Interviewer: The target is a VRR-NUC domain-containing protein, with this sequence: MKEIVSEKYLERTLSEKLNKCGYAWSIKLLSTFVRGLPDRIILCNGGYVCFVEVKTTGKKPTAIQKFIHERLNKLGFTVFIVDTKESMNEVLEHVKNKSL

The starting minibinder is: QERRKSPEEARRVLAEIFNEYLREILRAGSTKGVDAERFIRRFARELGPNIGEEAARALFRQFVRAMEALQ

Computed backbone of the complex, before any changes:
């Protein structure tokens, strides 16, 4: 059975790991006029940028989030969905590869 | 001219700039009422020592274009 992990845990853990790694920053985007904007933007050494939407395991992006993610994809941004420890680790590895 | 910031200082300044820009969009009710060039210049000035001025400008300009397209 897949481990269920809360959005709060994933968000905190991801942010802590990235902000102390020395080669990237995880910035929480505050609620804004743009509904469905991903929770976080990750900035990497060298200028690479991606977005992360954090969800409790089993939850899916809302319709407005999905629409915004697709628009961001078309603009050349990658948007990750982090809803497990595994998907969080995949983002951490991706960021490491893009930064180093 | 700004000096290279520590990782924690850079994170704080980055968060401030991104979220002030987003807050200004909220205040104005659209991206059209926001002086995006002011934020691009600030981002380039503040983070240029850390990531290069041209890279900083290009990065934030891409974010601005993204927000404008999402309007």

Designer: All the structures and outcomes we discuss are computed predictions, with no measurement behind them.

Interviewer: The first mutant changes the binder's asparagine 19 to alanine, in helix 1. How does it fare?

Designer: It is predicted to bind worse than the start. Binder Asn19 hydrogen-bonds to the backbone of target Lys28 and Leu30 and rests against Leu30. Alanine's methyl group cannot make those bonds, which may be why the mutant has no reliable placement on the target.

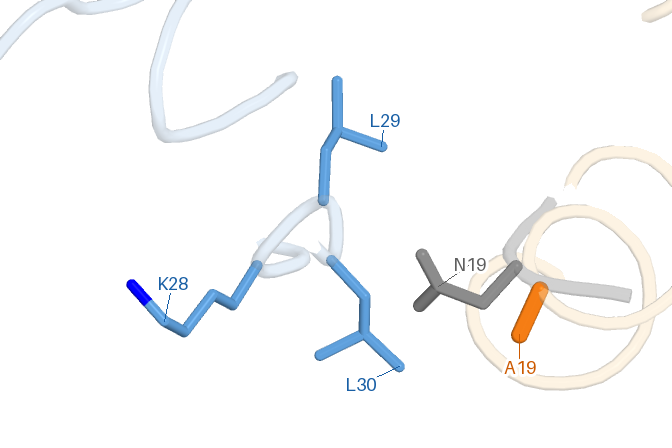
Asparagine 19 to alanine, laid onto the earlier pose, with the old side chain gray, the new one orange and target Lys28, Leu29 and Leu30 blue. Each close-up shows one of several predicted models, with close polar atoms joined by dashes; only those that persist from model to model count as bonds in the text.

Interviewer: What about asparagine 19 to valine?

Designer: Predicted binding is greatly reduced, and the pose is uncertain. Valine offers more nonpolar surface than alanine, but its side chain cannot hydrogen-bond either. It also branches close to the backbone, which tends to be unfavorable in a helix.

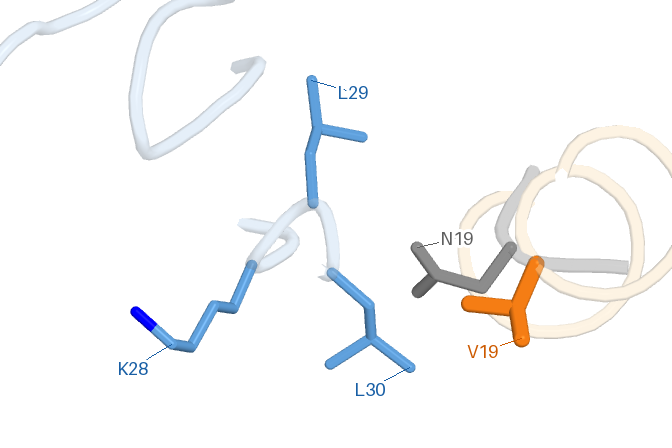
Asparagine 19 to valine, overlaid on the earlier pose beside target Lys28, Leu29 and Leu30.

Interviewer: And asparagine 19 to arginine?

Designer: That mutant is far inferior by the score, with no dependable pose. Arginine can donate hydrogen bonds, but it is probably too long to meet the target backbone where asparagine's short amide does.

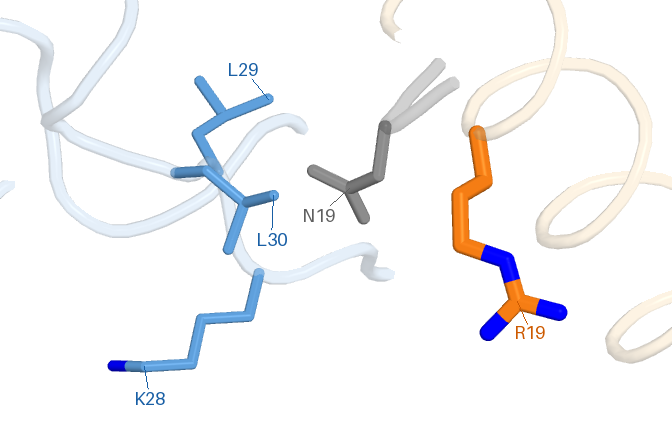
Asparagine 19 to arginine, with target Lys28, Leu29 and Leu30.

Interviewer: One turn earlier in helix 1, what does alanine 15 to leucine do?

Designer: The modelled interface deteriorates sharply. In the start, binder Ala15 lies against target Ile27. Leucine may need more room than that close approach allows, though the mutant's placement is too uncertain to show a clash.

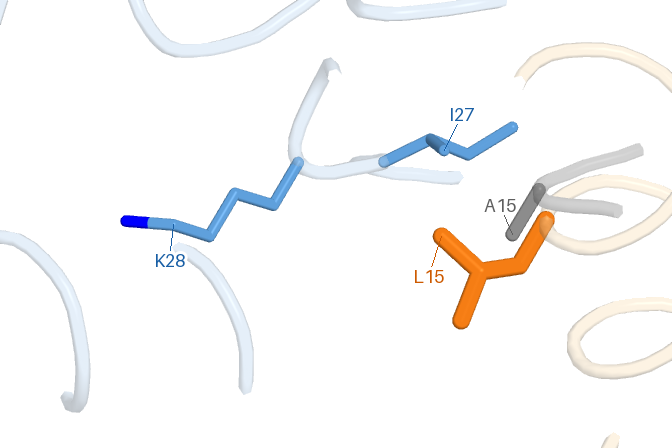
Alanine 15 to leucine, with target Ile27 and Lys28.

Interviewer: In helix 3, how does phenylalanine 63 to methionine compare?

Designer: It is inferior by the score. Binder Phe63 packs against Ile41 and Phe51 on the target's strands, whereas the mutant has no convincing pose. Methionine is also hydrophobic, but its flexible chain is probably a poor substitute for a flat, rigid ring.

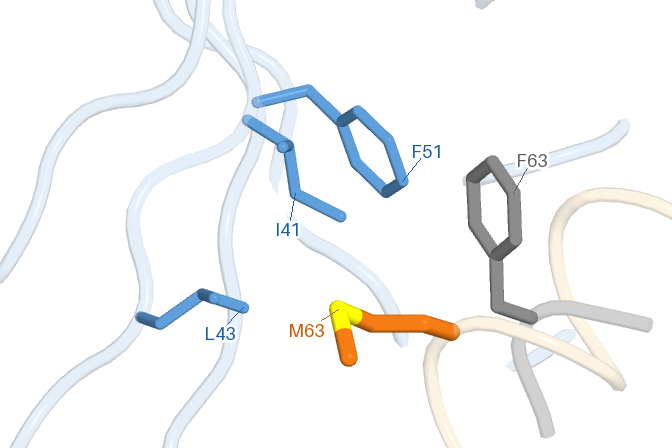
Phenylalanine 63 to methionine, with target Ile41, Leu43 and Phe51.

Interviewer: Back in helix 1, what happens with leucine 14 to alanine?

Designer: Predicted binding is improved, and this mutant becomes the current lead. Binder Leu14 touches target Trp25, Ile27 and Leu43, while alanine keeps only Trp25. Binder Pro7 also loses its backbone hydrogen bond to Trp25, and binder Leu59 and Leu70 lose contact with target Val49 and Val34, respectively. Those losses do not explain the gain. Perhaps the smaller side chain lets the helix settle with less strain.

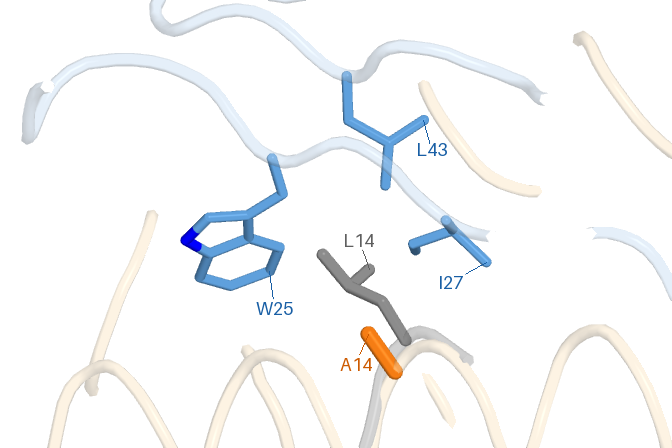
Leucine 14 to alanine, with target Trp25, Ile27 and Leu43.

Interviewer: From that lead, what about alanine 14 to tryptophan?

Designer: It is predicted to bind much worse, so Ala14 stays. The modest contact with target Trp25 gives way to an unreliable pose. Since alanine outranks both leucine and tryptophan, I infer that space here is tight.

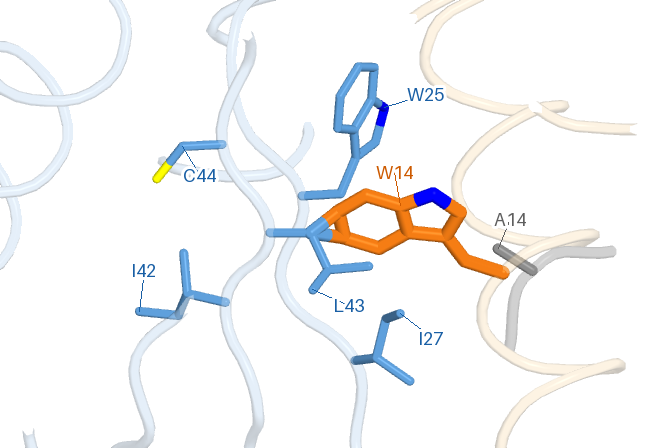
Alanine 14 to tryptophan, with target Trp25, Ile27, Ile42, Leu43 and Cys44.

Interviewer: How does the binder respond to asparagine 19 to glutamine?

Designer: Predicted binding is steeply reduced relative to the current lead, and no trustworthy pose emerges. Glutamine carries the same amide one carbon farther out. The bonds to the backbone of target Lys28 and Leu30 therefore seem to depend on reach as well as chemistry.

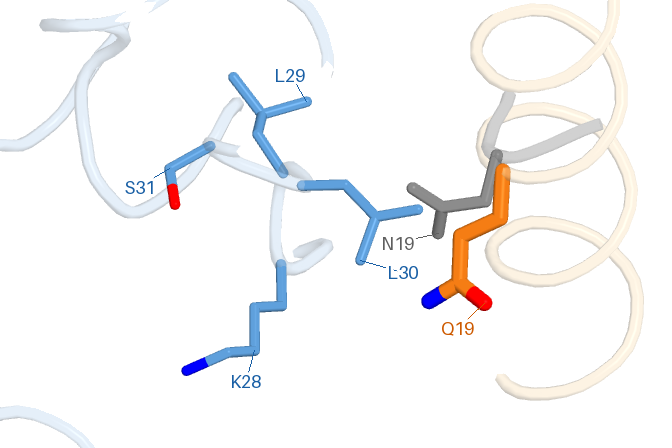
Asparagine 19 to glutamine, with target Lys28, Leu29, Leu30 and Ser31.

Interviewer: What about glycine 29 to tyrosine, in the loop after helix 1?

Designer: It is far inferior by the score. Binder Gly29 has no consistent contact with the target, and the mutant cannot be placed with confidence, so contacts offer no explanation. The loop may need a backbone shape that glycine adopts more easily than other residues.

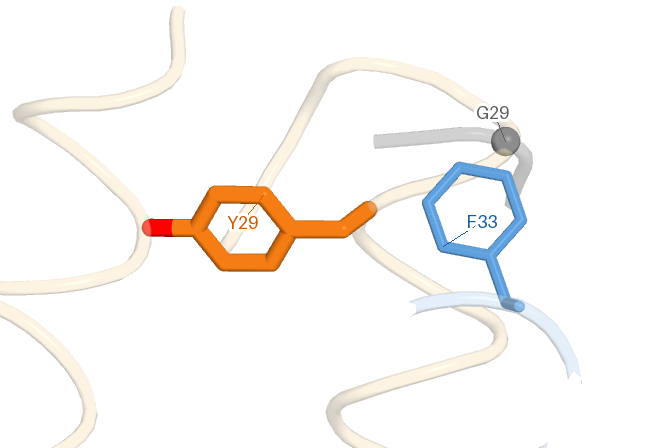
Glycine 29 to tyrosine, superimposed on the earlier pose, with target Phe33.

Interviewer: In helix 3, what comes of alanine 58 to arginine?

Designer: The modelled interface improves, and Arg58 joins Ala14 in the current lead. Alanine makes no lasting contact here, while arginine's long side chain hydrogen-bonds to the backbone of Gly46 in a target loop. Binder Arg11 also gains a bond to the backbone of the target's own Asn19, and binder Leu59 regains target Val49. The added reach plausibly helps anchor helix 3.

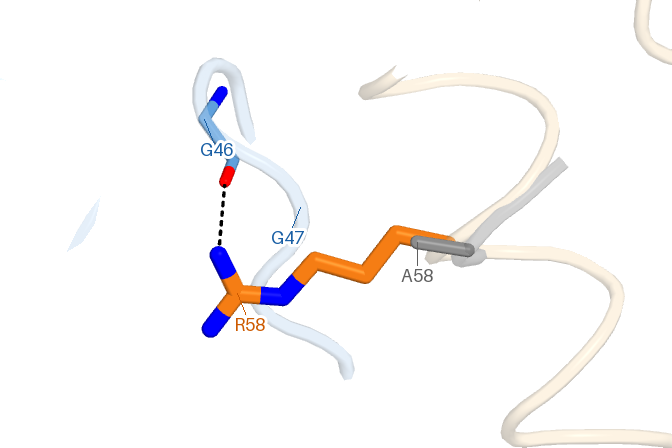
Alanine 58 to arginine, with target Gly46 and Gly47.

Interviewer: Next door, how does leucine 59 to isoleucine do?

Designer: It is predicted to bind much better and is carried forward. Both side chains touch target Leu43, Gly47 and Val49, so the partners alone do not explain so large a gain. Isoleucine branches nearer the backbone and may fit that surface more snugly. Asn50 in binder helix 2 also comes to rest on target Trp25, which could reflect a small shift in seating.

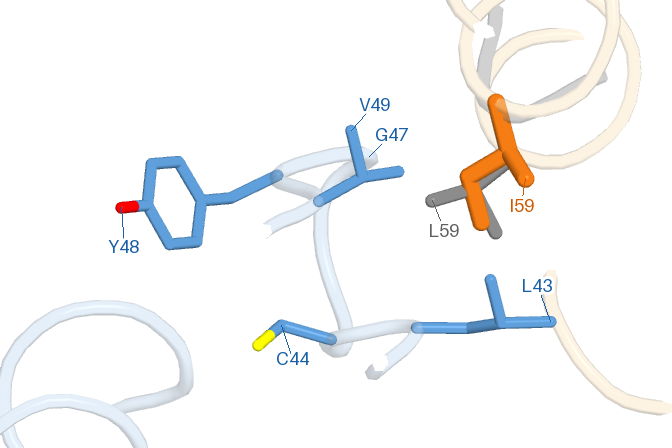
Leucine 59 to isoleucine, with target Leu43, Cys44, Gly47, Tyr48 and Val49.

Interviewer: With Ala14, Arg58 and Ile59 in place, what does phenylalanine 18 to alanine do in helix 1?

Designer: The modelled interface deteriorates severely. In the current lead, Phe18 covers target Leu29, Ile41 and Leu43, while alanine holds no steady contact. Other contacts rearrange: binder Ala66 gains target Phe51, for example, and binder Asn50 loses target Trp25. The likely cost is leaving a hydrophobic patch unfilled.

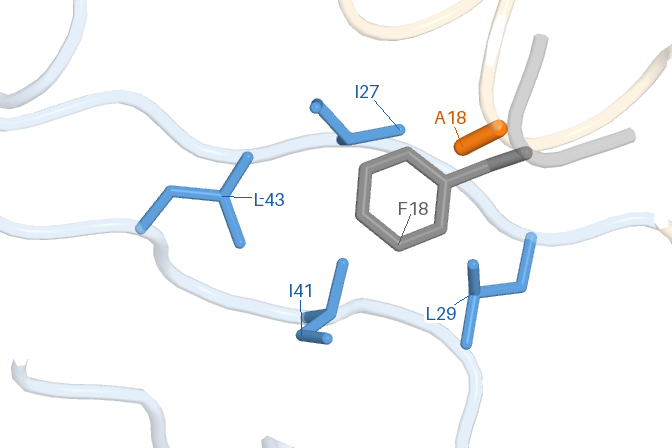
Phenylalanine 18 to alanine, with target Ile27, Leu29, Ile41 and Leu43.

Interviewer: And leucine 22 to phenylalanine, a turn farther along?

Designer: Predicted binding is greatly reduced. Binder Leu22 sits against target Leu29, Phe33 and Leu37, and phenylalanine trades Phe33 for Ser31. Some contacts appear elsewhere, but binder Asn19 loses its bond to target Lys28, and binder Ala14 leaves target Trp25. The larger ring seems to push helix 1 out of position.

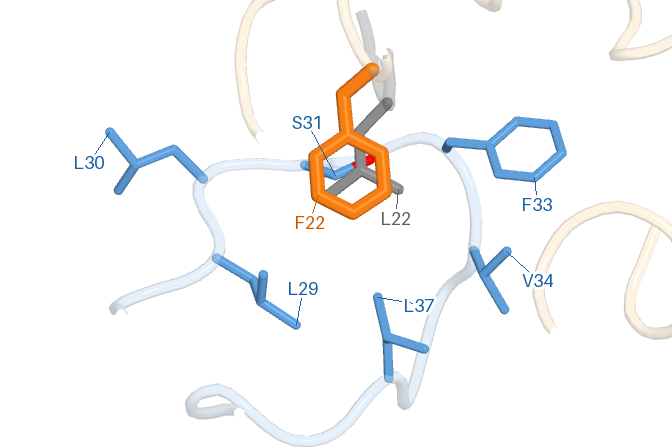
Leucine 22 to phenylalanine, with target residues including Leu29, Ser31, Phe33 and Leu37.

Interviewer: What happens with asparagine 19 to phenylalanine in the binder?

Designer: The mutant is far inferior by the score and adopts a different pose. Phe19 lies against target Leu43 and Gly47, away from asparagine's partners Lys28 and Leu30. A ring cannot replace the amide's hydrogen bonds, which suggests that they help set the binder's orientation.

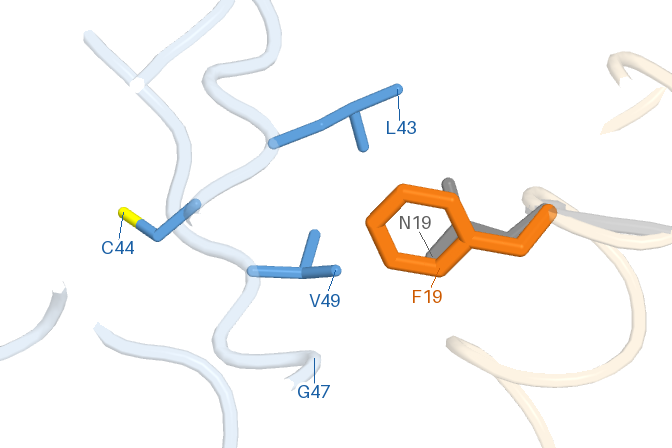
Asparagine 19 to phenylalanine, with the old binder laid onto the new pose near target Leu43, Cys44, Gly47 and Val49.

Interviewer: How about arginine 65 to valine, in helix 3?

Designer: Predicted binding is essentially unchanged, and the current lead stays. Binder Arg65 hydrogen-bonds to the backbone of target Leu75 and leans on Phe77, while valine makes no persistent contact. Those interactions apparently add little overall, perhaps because fixing a long, charged side chain in place has its own cost.

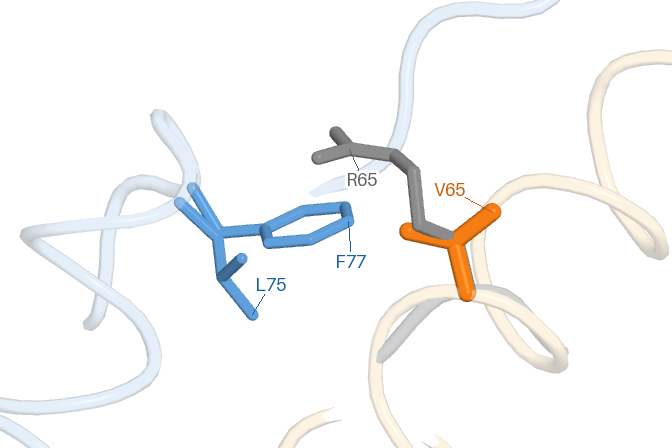
Arginine 65 to valine, with target Leu75 and Phe77.

Interviewer: And arginine 23 to tyrosine, in helix 1?

Designer: The two are about level by the score, so the replacement is not kept. Either side chain rests against target Phe33. Arginine's long stem and flat tip may serve that ring about as well as tyrosine does.

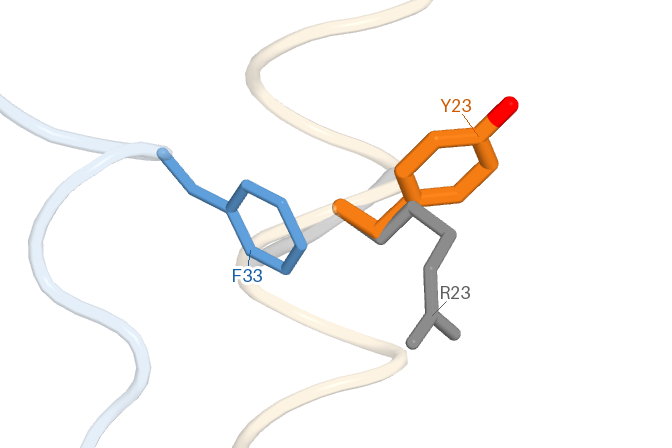
Arginine 23 to tyrosine, with target Phe33.

Interviewer: What does glutamine 62 to leucine do in helix 3?

Designer: It is predicted to bind worse. Leucine preserves glutamine's packing against target Val49 and Phe77 but loses its hydrogen bond to the backbone of Gly47. That bond is the likeliest source of the difference.

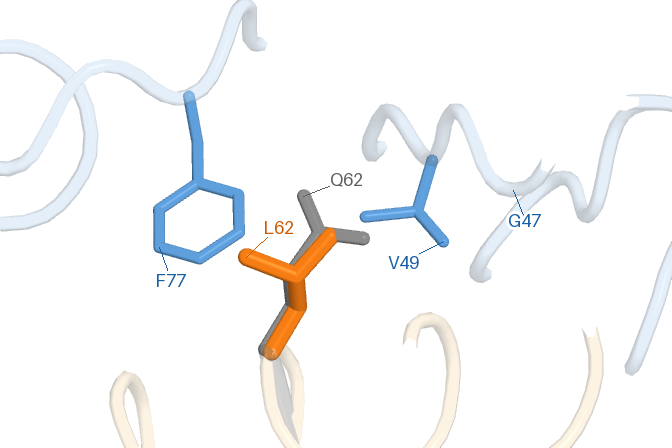
Glutamine 62 to leucine, with target Gly47, Val49 and Phe77.

Interviewer: What about alanine 10 to glycine, early in helix 1?

Designer: The modelled interface is about as good as before, and the current lead keeps alanine. Its methyl group touches target Trp25, whereas glycine only grazes that residue, so this contact appears to contribute little.

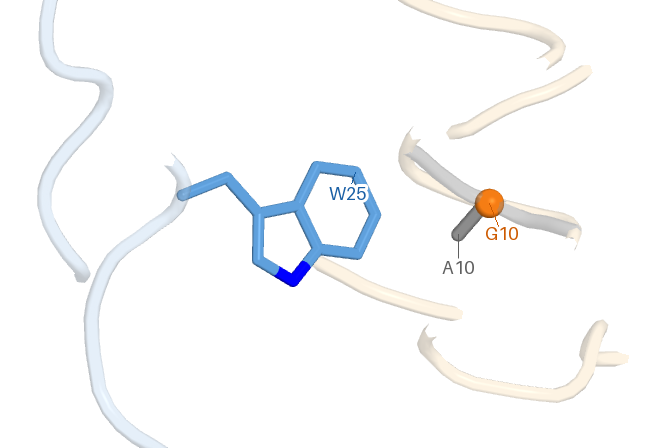
Alanine 10 to glycine, with target Trp25.

Interviewer: Which design ranks highest overall?

Designer: The one combining leucine 14 to alanine, alanine 58 to arginine and leucine 59 to isoleucine. It is predicted to bind far better than the start, and its interface is modelled with confidence.

Its sequence is: QERRKSPEEARRVAAEIFNEYLREILRAGSTKGVDAERFIRRFARELGPNIGEEAARRIFRQFVRAMEALQ

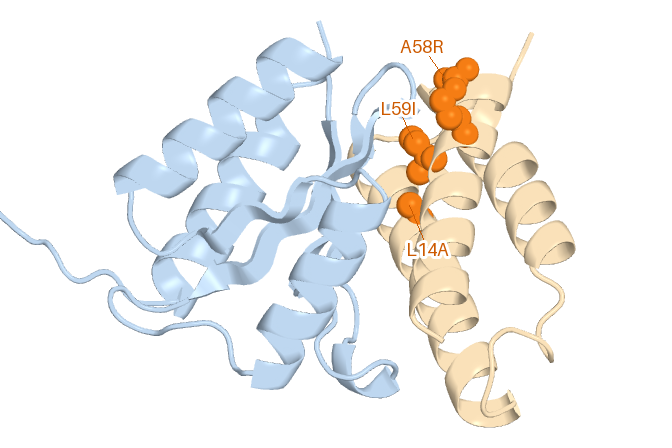
The whole final complex, with the target pale blue, the binder pale orange and the side chains that differ from the start as orange spheres.

Interviewer: So what does this target want from a binder?

Designer: The predictions favor closely fitted hydrophobic side chains on binder helices 1 and 3. Phe18 and Phe63 supply rings for the patch around target Leu29 and Ile41, Leu22 fits among target Leu29, Phe33 and Leu37, and isoleucine is preferred to leucine at binder position 59. Position 14 does best with a small residue, alanine, beside target Trp25.

They also favor hydrogen bonds to the target's backbone, from binder Asn19 to Lys28 and Leu30, from binder Gln62 to Gly47, and from binder Arg58 to Gly46. Asn19 looks especially exacting, since even glutamine cannot stand in for it. Binder positions 10, 23 and 65 are more forgiving, at least toward the single replacement seen at each.

They argue against adding bulk at binder positions 14, 15 and 22, removing the rings at 18 and 63, giving up the amides at 19 and 62, or putting tyrosine in place of the loop's Gly29.